# Mutating a nanobody against haloacid dehalogenase

The target is haloacid dehalogenase: MQAIIFDCDGVLADTERDGHLPAFNCTFREVGLPLEWTVEEYAHLVHIGGGKERMATLFDGPLRGTRWDVDRTEQTALLADWHRRKTQHYVDLVASGALPGRPGIRRITEDAATSGCLLAVASTSAEVSVRTVLEHVVGNELASRFSIFAGDIVAAKKPAPDIYLHALKDLEVPASAALVIEDSGIGCQAAIAAGLRVVVTTSIFTGGDDFSGAATVLSSLGDPDLERAITQSSAAGLDWPDVVGFDDLARLFETDARLTGHVTAK

The starting nanobody, numbered sequentially rather than by an antibody scheme: EVQLQESGGGLVQAGGSLRLSCAASGSTGIILLMGWYRQAPGKQREVVAVILLSGTPNYVDSVKGRFTISRDNAKNTVYLQMNSLKPEDTAVYYCNVFLVPPGGRSEWGKGTLVTVSS

Backbone model:
């Protein structure tokens, strides 16, 4: 295993419900939009692979007949402004310390760095948002060792493989030597389409997603003293501890690969 | 439960000054945004000024250079210093805070009347 590529949202921290959603709603208040997204409404939007794309849906629904019912050129300008404001609210929220890292992320990244494994984040979120979460979760020193592939750096977003293919090209690592940690069905599909092995750690919005082709589906990586990992699904012949270590992940790349299977859709 | 305590409204002559304050108390969590909105008779409620958790202010054009918003994060309190007041500034002024527990929500003050006489 030469590299680990993390998704950010739902993988490094539980950012969708507790970071991005309130940052969007704060932006809507700030600019005077006559709406707020509920957690239930937002659960449907998280499957859209970008924040600007999520907000763009407002022009096809609640903003019709309002002063924001404007042409595409003006919509693009509004979306750019709203996304900038939302990004600042998200950064402020993360910097406040309200979003703890997910179980095992810091531990695994420390061990990966010590072992000479390359570390990366691949996300459609704004680069400053991703960097802020990463620095908060793993600390500034360890975060500086990551390659960050974030924002509008690819034309096609997840479930298209483009962000992961871009990451592999820049890292100069073959897909057969890299692991992806994902939380979502669209992220899992993107990684599989790029030829990558995938370990899924489900988040608040993604427990019911289709994870076909993943090596395993876990509740988290686990911590020794707090939350333990629960194996939700796993390929045949794979056993996962309730605290997943770097060596457990590395075993996916060692020894008899003929025994390494994939999770099938249920 | 969150409570908002507004103060500082009243009657003032044109060219005068007032300072509004609003203290948030109770289970506030993170207050991501604090602000002042106003509603003149027969008009819709409009934003006056907002201030981010970082302290970055934003103003509607009609009050730029006359009004100053500030916040004290240790006291969960927002202030609006209103200078060079005009009769057009006459309105009920509402405190607003945007709170983060999950999903985020707004809480509104009851409003404080500002009357600017010519």
């Amino acid at each position: 295993m030469q590299a680990i590529i993390f998704d950010c949202d739902g993988v490094l921290a539980d950012t969708e419900r507790d970071g991005h959603l309130p940052a969007f709603n704060c932006t809507f208040r700030e600019v005077g939009l006559p709406l707020e997204w509920t957690v239930e409404e937002y659960a449907h939007l998280v499957h859209i692979g970008g924040g600007k794309e999520r907000m763009a849906t407002l022009f096809d629904g609640p903003l019709r007949g309002t002063r924001w019912d404007v042409d595409r050129t003006e919509q693009t300008a509004l979306l750019a402004d709203w996304h900038r404001r939302k990004t600042q609210h998200y950064v402020d929220l993360v910097a406040s310390g309200a979003l703890p890292g997910r179980p095992g992320i810091r531990r695994i990244t420390e061990d990966a760095a010590t072992s000479g494994c390359l570390l990366a984040v691949a996300s459609t979120s704004a680069e400053v948002s991703v960097r802020t979460v990463l620095e908060h979760v793993v600390g500034n020193e360890l975060a500086s060792r990551f390659s960050i592939f974030a924002g509008d750096i690819v034309a096609a977003k997840k479930p298209a493989p483009d962000i992961y293919l871009h990451a592999l090209k820049d890292l100069e690592v073959p897909a057969s030597a890299a692991l992806v940690i994902e939380d979502s069905g669209i992220g899992c599909q993107a990684a599989i389409a790029a030829g990558l092995r995938v370990v899924v750690t489900t988040s608040i919005f993604t427990g019911g997603d289709d994870f076909s082709g993943a090596a395993t589906v876990l509740s988290s990586l686990g911590d020794p003293d707090l939350e333990r990992a629960i194996t939700q699904s796993s390929a045949a012949g794979l056993d996962w501890p309730d605290v997943v270590g770097f060596d457990d992940l590395a075993r996916l790349f060692e020894t008899d690969a003929r025994l390494t299977g994939h999770v099938t859709a249920k | 439960e969150v409570q908002l305590q507004e103060s500082g409204g009243g009657l003032v002559q044109a060219g005068g000054s007032l300072r509004l304050s609003c203290a948030a108390s109770g289970s506030t969590g993170i207050i991501l945004l604090m602000g002042w909105y106003r509603q003149a008779p027969g008009k819709q409620r409009e934003v006056v000024a907002v201030i981010l958790l970082s302290g970055t202010p934003n103003y509607v054009d009609s009050v730029k250079g006359r009004f100053t918003i500030s916040r004290d994060n240790a006291k969960n309190t927002v202030y609006l210093q209103m200078n060079s007041l005009k009769p057009e500034d006459t309105a009920v002024y509402y405190c607003n805070v945007f709170l983060v527990p999950p999903g985020g929500r707004s809480e509104w003050g009851k409003g404080t009347l500002v009357t600017v006489s010519s």

Every structure and every effect on binding described here comes from computation, not experiment.

## 1. Leu52Ala

Leu52, in the binder's CDR2, rested against target His89. The Leu52Ala variant should bind far more tightly than the starting design, and it became the running best.

Alanine only grazed target His89 and Asp92, but binder Ser54 gained a backbone hydrogen bond to Asp92, and binder Asn58 bonded to target Glu30 and Arg85. Removing bulk probably let CDR2 settle closer.

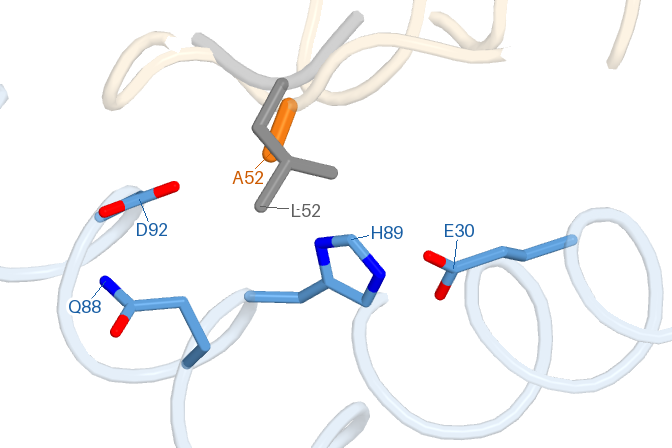
Leu52Ala near target Glu30, His89 and Asp92, with the old side chain gray, the new one orange and target residues blue. Throughout, dashed lines are the polar contacts of just the one model drawn; the text follows the consensus of the predictions, so the two can differ.

## 2. Val50Glu/Gly103Ser

Val50 in CDR2 touched target Glu30, while Gly103 in CDR3 skimmed target Leu21, Pro22 and Asn25. Val50Glu/Gly103Ser left the nanobody a stronger predicted binder, and both mutations were kept.

Glu50 formed a salt bridge with target Arg29, though uncomfortably near the negative Glu30. Ser103 leaned on Leu21 and made a backbone hydrogen bond to Asn25. Either could have outweighed the hydrogen bonds that binder Tyr37 and Asn58 lost.

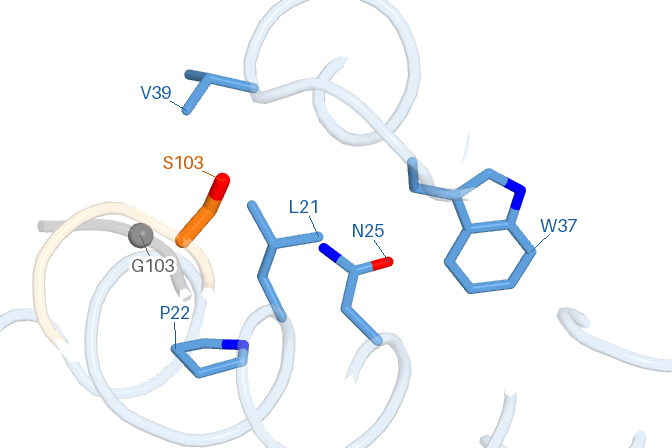
Gly103Ser near target Leu21, Pro22 and Asn25.

## 3. Ser54Asn/Phe98Tyr

Ser54 held target Asp92 through backbone and side chain; Phe98 in CDR3 lay against target Asn25, Cys26 and Arg29. The computed verdict was sharply reduced binding, so neither mutation stayed.

Asn54 lost the backbone bond. Tyr98 hydrogen-bonded to Asn25 but left Cys26 and Arg29, and binder Leu32 also left Cys26. The new polar contact apparently could not offset these losses.

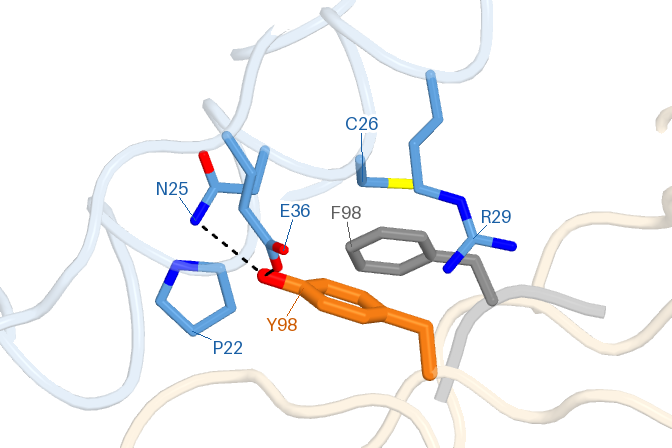
Phe98Tyr near target Pro22, Asn25, Cys26 and Arg29.

## 4. Glu50Val/Ala52Ser

Glu50 paired with target Arg29, and Ala52 brushed target Asp92. Engineered into the running best, Glu50Val/Ala52Ser roughly preserved predicted binding and was not adopted.

Val50 returned to target Glu30, Ser52 hydrogen-bonded to Asp92, and binder Tyr37 regained Arg29's backbone. These contacts, with less charge repulsion, may have balanced the lost salt bridge.

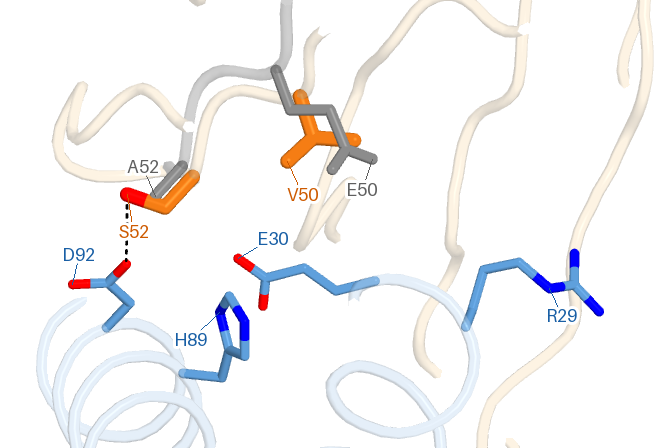
Glu50Val/Ala52Ser near target Arg29, Glu30, His89 and Asp92.

## 5. Ser103Thr

Ser103 contacted target Leu21 and Asn25. Bearing threonine there, the binder was modelled to bind with about the same strength, so serine stayed.

Thr103 reproduced those contacts, suggesting its extra methyl group fitted but added little.

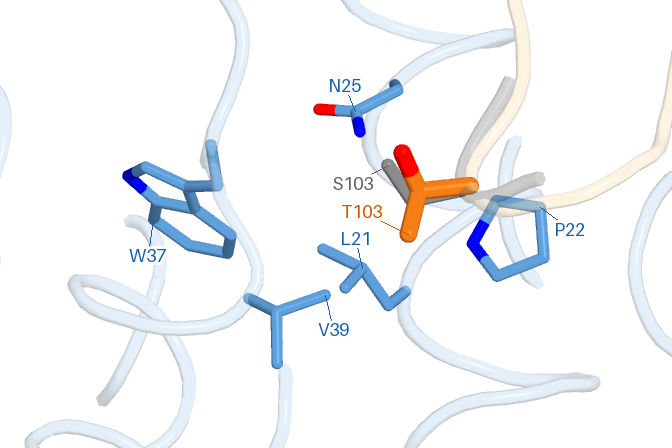
Ser103Thr near target Leu21, Pro22 and Asn25.

## 6. Leu53Arg/Ser103Gly

Leu53 in CDR2 lay against target Asp92, and Ser103 against target Leu21 and Asn25. The predicted consequence was weakened binding, and the pair was dropped.

Arg53 touched Asp92 without forming a salt bridge, and binder Ser54 lost its side-chain bond there. Gly103 made only glancing contact. Either site could have been responsible.

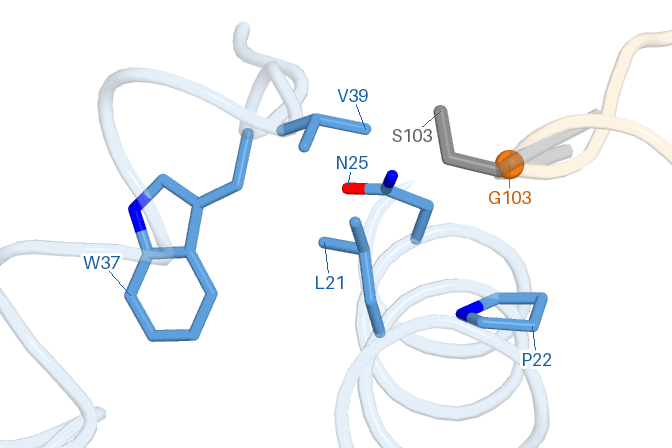
Ser103Gly near target Leu21, Pro22 and Asn25.

## 7. Ile30Val/Ser54Ala

Ile30 in CDR1 touched target Leu93 and Ala98, while Ser54 hydrogen-bonded to target Asp92. This variant should bind far less tightly than the running best, and was discarded.

No reliable binding arrangement emerged. Alanine lacks the hydroxyl that held Asp92, a plausible cost, but valine's shorter reach may also have mattered.

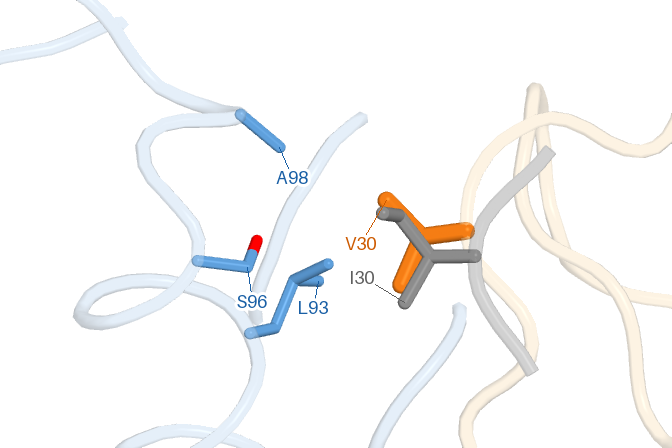
Ile30Val near target Leu93, Ser96 and Ala98.

## 8. Leu53Asp/Val100Leu

Leu53 rested on target Asp92, and Val100 in CDR3 on target Pro22 and Leu93. The mutations left a much weaker predicted binder and were rejected.

Again the complex could not be modelled with confidence. Aspartate might be repelled by Asp92, and leucine might overfill valine's space.

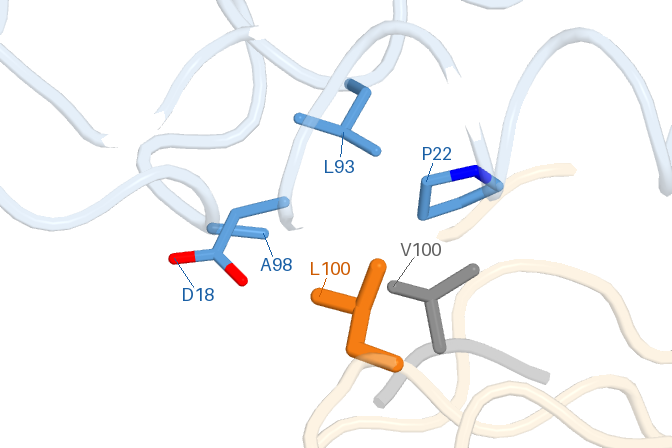
Val100Leu near target Asp18, Pro22 and Leu93.

## 9. Glu50Ala/Pro102Gly

Glu50 sat between attraction to target Arg29 and repulsion from target Glu30; Pro102 in CDR3 hardly reached target Pro22. The computed verdict was improved binding, making this the new running best.

Ala50 nestled against Glu30, binder Tyr37 recovered Arg29's backbone, and binder Leu32 reached target Asp92. Gly102 made only faint contacts. Relieving repulsion may have helped, but mutant 4 did that without a net gain, so alanine's smallness or glycine's flexibility may also have counted.

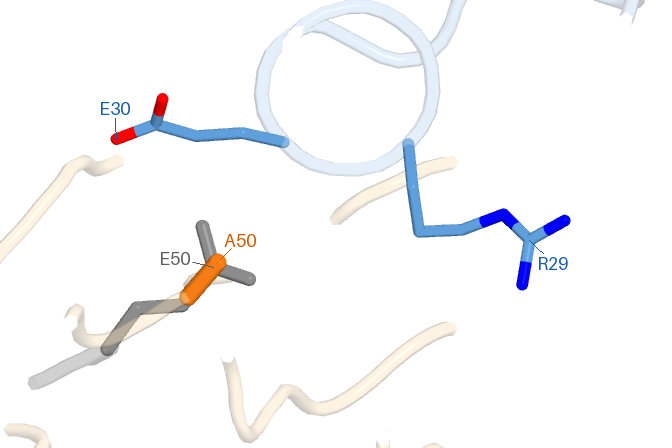
Glu50Ala near target Arg29 and Glu30.

## 10. Ile30Trp

Ile30 now touched target Ser96. Introduced into the running best, Ile30Trp left predicted binding about level and was not kept.

Tryptophan hydrogen-bonded to Ser96's backbone and lay over target Gly97 and Ala98. This edge of the site seemed to accept bulk without rewarding it.

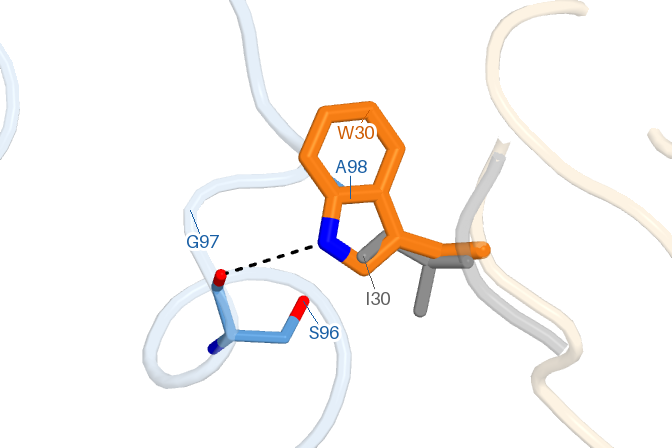
Ile30Trp near target Ser96, Gly97 and Ala98.

## 11. Leu32Phe

Leu32 in CDR1 fitted against target Cys26, Asp92 and Leu93. Bearing phenylalanine, the binder was predicted to bind less strongly, so leucine stayed.

The ring kept those contacts and added target His89, but binder Leu53 and Ser54 lost hold of Asp92. The extra bulk probably pushed CDR2 away.

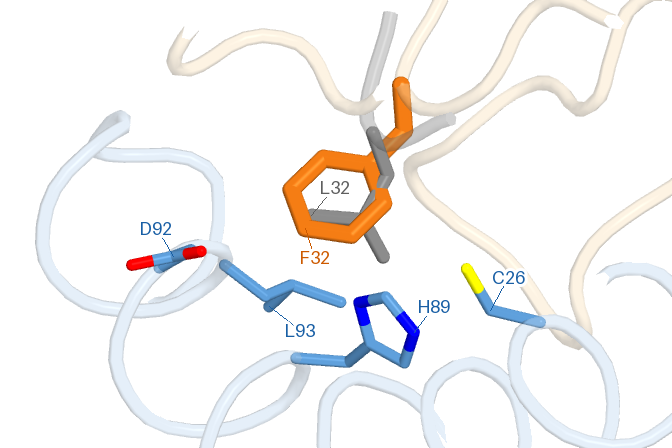
Leu32Phe near target Cys26, His89, Asp92 and Leu93.

## 12. Ser103Gly

In this background, Ser103 touched target Leu21. The expected consequence of Ser103Gly was essentially preserved binding, and the running best stood.

Glycine merely skimmed target Pro22, so serine's contact appeared dispensable. That points toward Leu53Arg as the trouble in mutant 6, although the backgrounds differed.

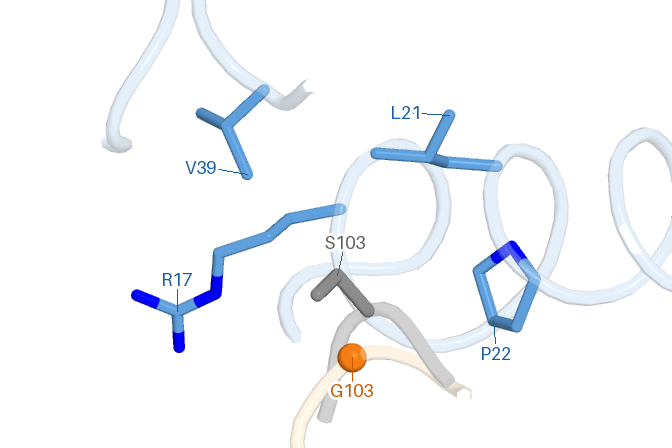
Ser103Gly near target Arg17, Leu21 and Pro22.

## 13. Leu33Lys/Gly102Phe

Leu33 in CDR1 covered target Cys26, Arg29 and Glu30; Gly102 brushed target Arg17, Asp18 and Pro22. The variant should bind far less tightly than the running best, and was set aside.

Lys33 exchanged Arg29 for target His89 and made no salt bridge with Glu30, while Phe102 found little to touch. Burying an unpaired charge could explain the drop, though neither mutation was tested alone.

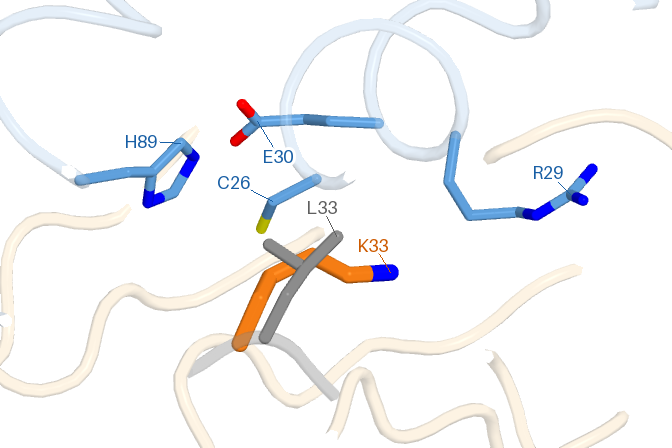
Leu33Lys near target Cys26, Arg29, Glu30 and His89.

## 14. Ile30Val/Ser106Arg

Ile30 contacted target Ser96, and Ser106 in CDR3 hydrogen-bonded to target Arg29. The pair left a weaker predicted binder and was not retained.

The nanobody docked differently, with Val30 lacking any steady contact and Arg106 forming a salt bridge to target Glu74, outside the usual site. Repulsion from Arg29 may have encouraged the move.

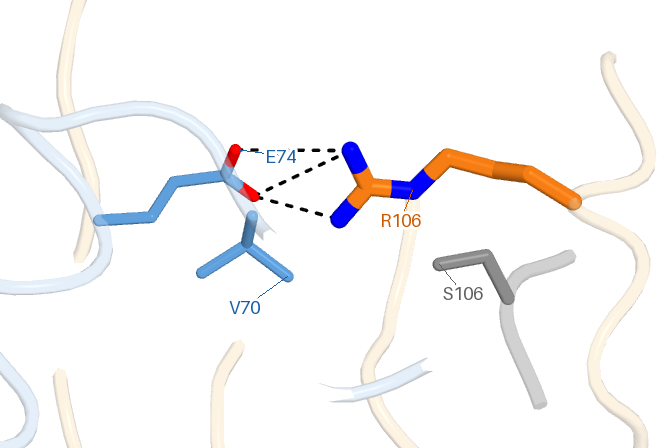
Ser106Arg near target Val70 and Glu74, with the old binder laid onto the new pose.

## 15. Leu32Val/Leu33Gln

Together, these leucines covered target Cys26, Arg29, Glu30, Asp92 and Leu93. The computed verdict was greatly reduced binding, and both leucines stayed.

Val32 reached only Leu93. Gln33 kept Cys26 and hydrogen-bonded to Arg29 and Glu30, but binder Val47 and Ala50 lost their contacts. Polar bonds seemingly could not replace snug hydrophobic packing.

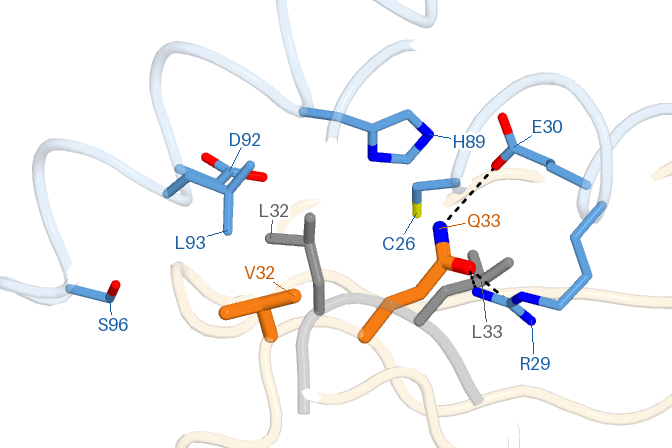
Leu32Val/Leu33Gln near target Cys26, Arg29, Glu30, Asp92 and Leu93.

## 16. Leu53His/Phe98Arg

Leu53 touched target Asp92, and Phe98 spanned target Pro22, Asn25, Cys26 and Arg29. Engineered into the running best, the mutations greatly loosened predicted binding and were rejected.

The resulting complex was too uncertain to interpret. Arg98 would put a positive charge on a partly nonpolar patch beside Arg29, but His53 may share the blame.

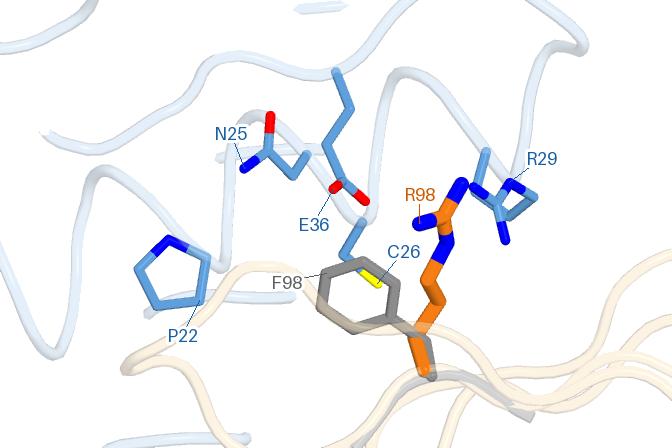
Phe98Arg near target Pro22, Asn25, Cys26 and Arg29, with the variant laid onto the earlier design's pose.

## What the predictions favor

Mutant 9 was best overall, with a confidently modelled interface and far stronger predicted binding than the start. It carried Val50Ala/Leu52Ala/Pro102Gly/Gly103Ser: EVQLQESGGGLVQAGGSLRLSCAASGSTGIILLMGWYRQAPGKQREVVAAIALSGTPNYVDSVKGRFTISRDNAKNTVYLQMNSLKPEDTAVYYCNVFLVPGSGRSEWGKGTLVTVSS

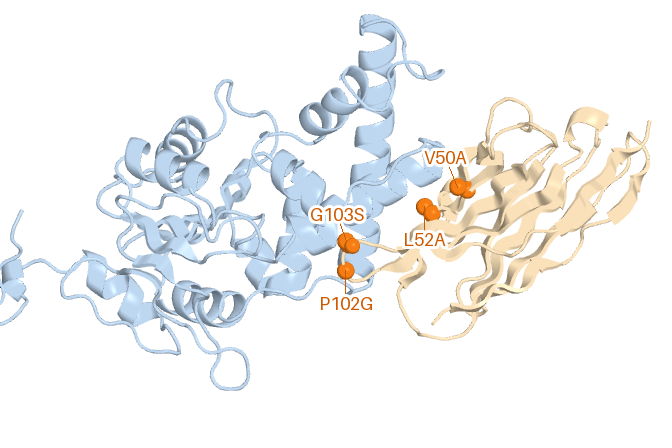
The final complex, with the target pale blue, the binder pale orange and side chains differing from the start as orange spheres.

The predictions favor a hydrophobic center, with binder Leu32, Leu33, Phe98 and Val100 covering the helical surface around target Pro22, Cys26 and Leu93. Around it, they favor neutral hydrogen-bonding groups: binder Tyr37, Asn96 and Ser106 toward target Arg29, Asn58 toward target Glu30 and Arg85, and Ser54, backed by Leu53, toward target Asp92.

A small side chain at binder position 52 gave the clearest predicted gain, and the best design also had little bulk at 50 and 102. Position 30 tolerated tryptophan, and 103 tolerated glycine, serine or threonine.

The models argue against enlarging residue 32 or disturbing the hold on Asp92. They also discourage polar or charged replacements at 33, 53 and 98, and arginine at 106, although that evidence came from paired mutations. Added contacts did not help when existing ones were displaced.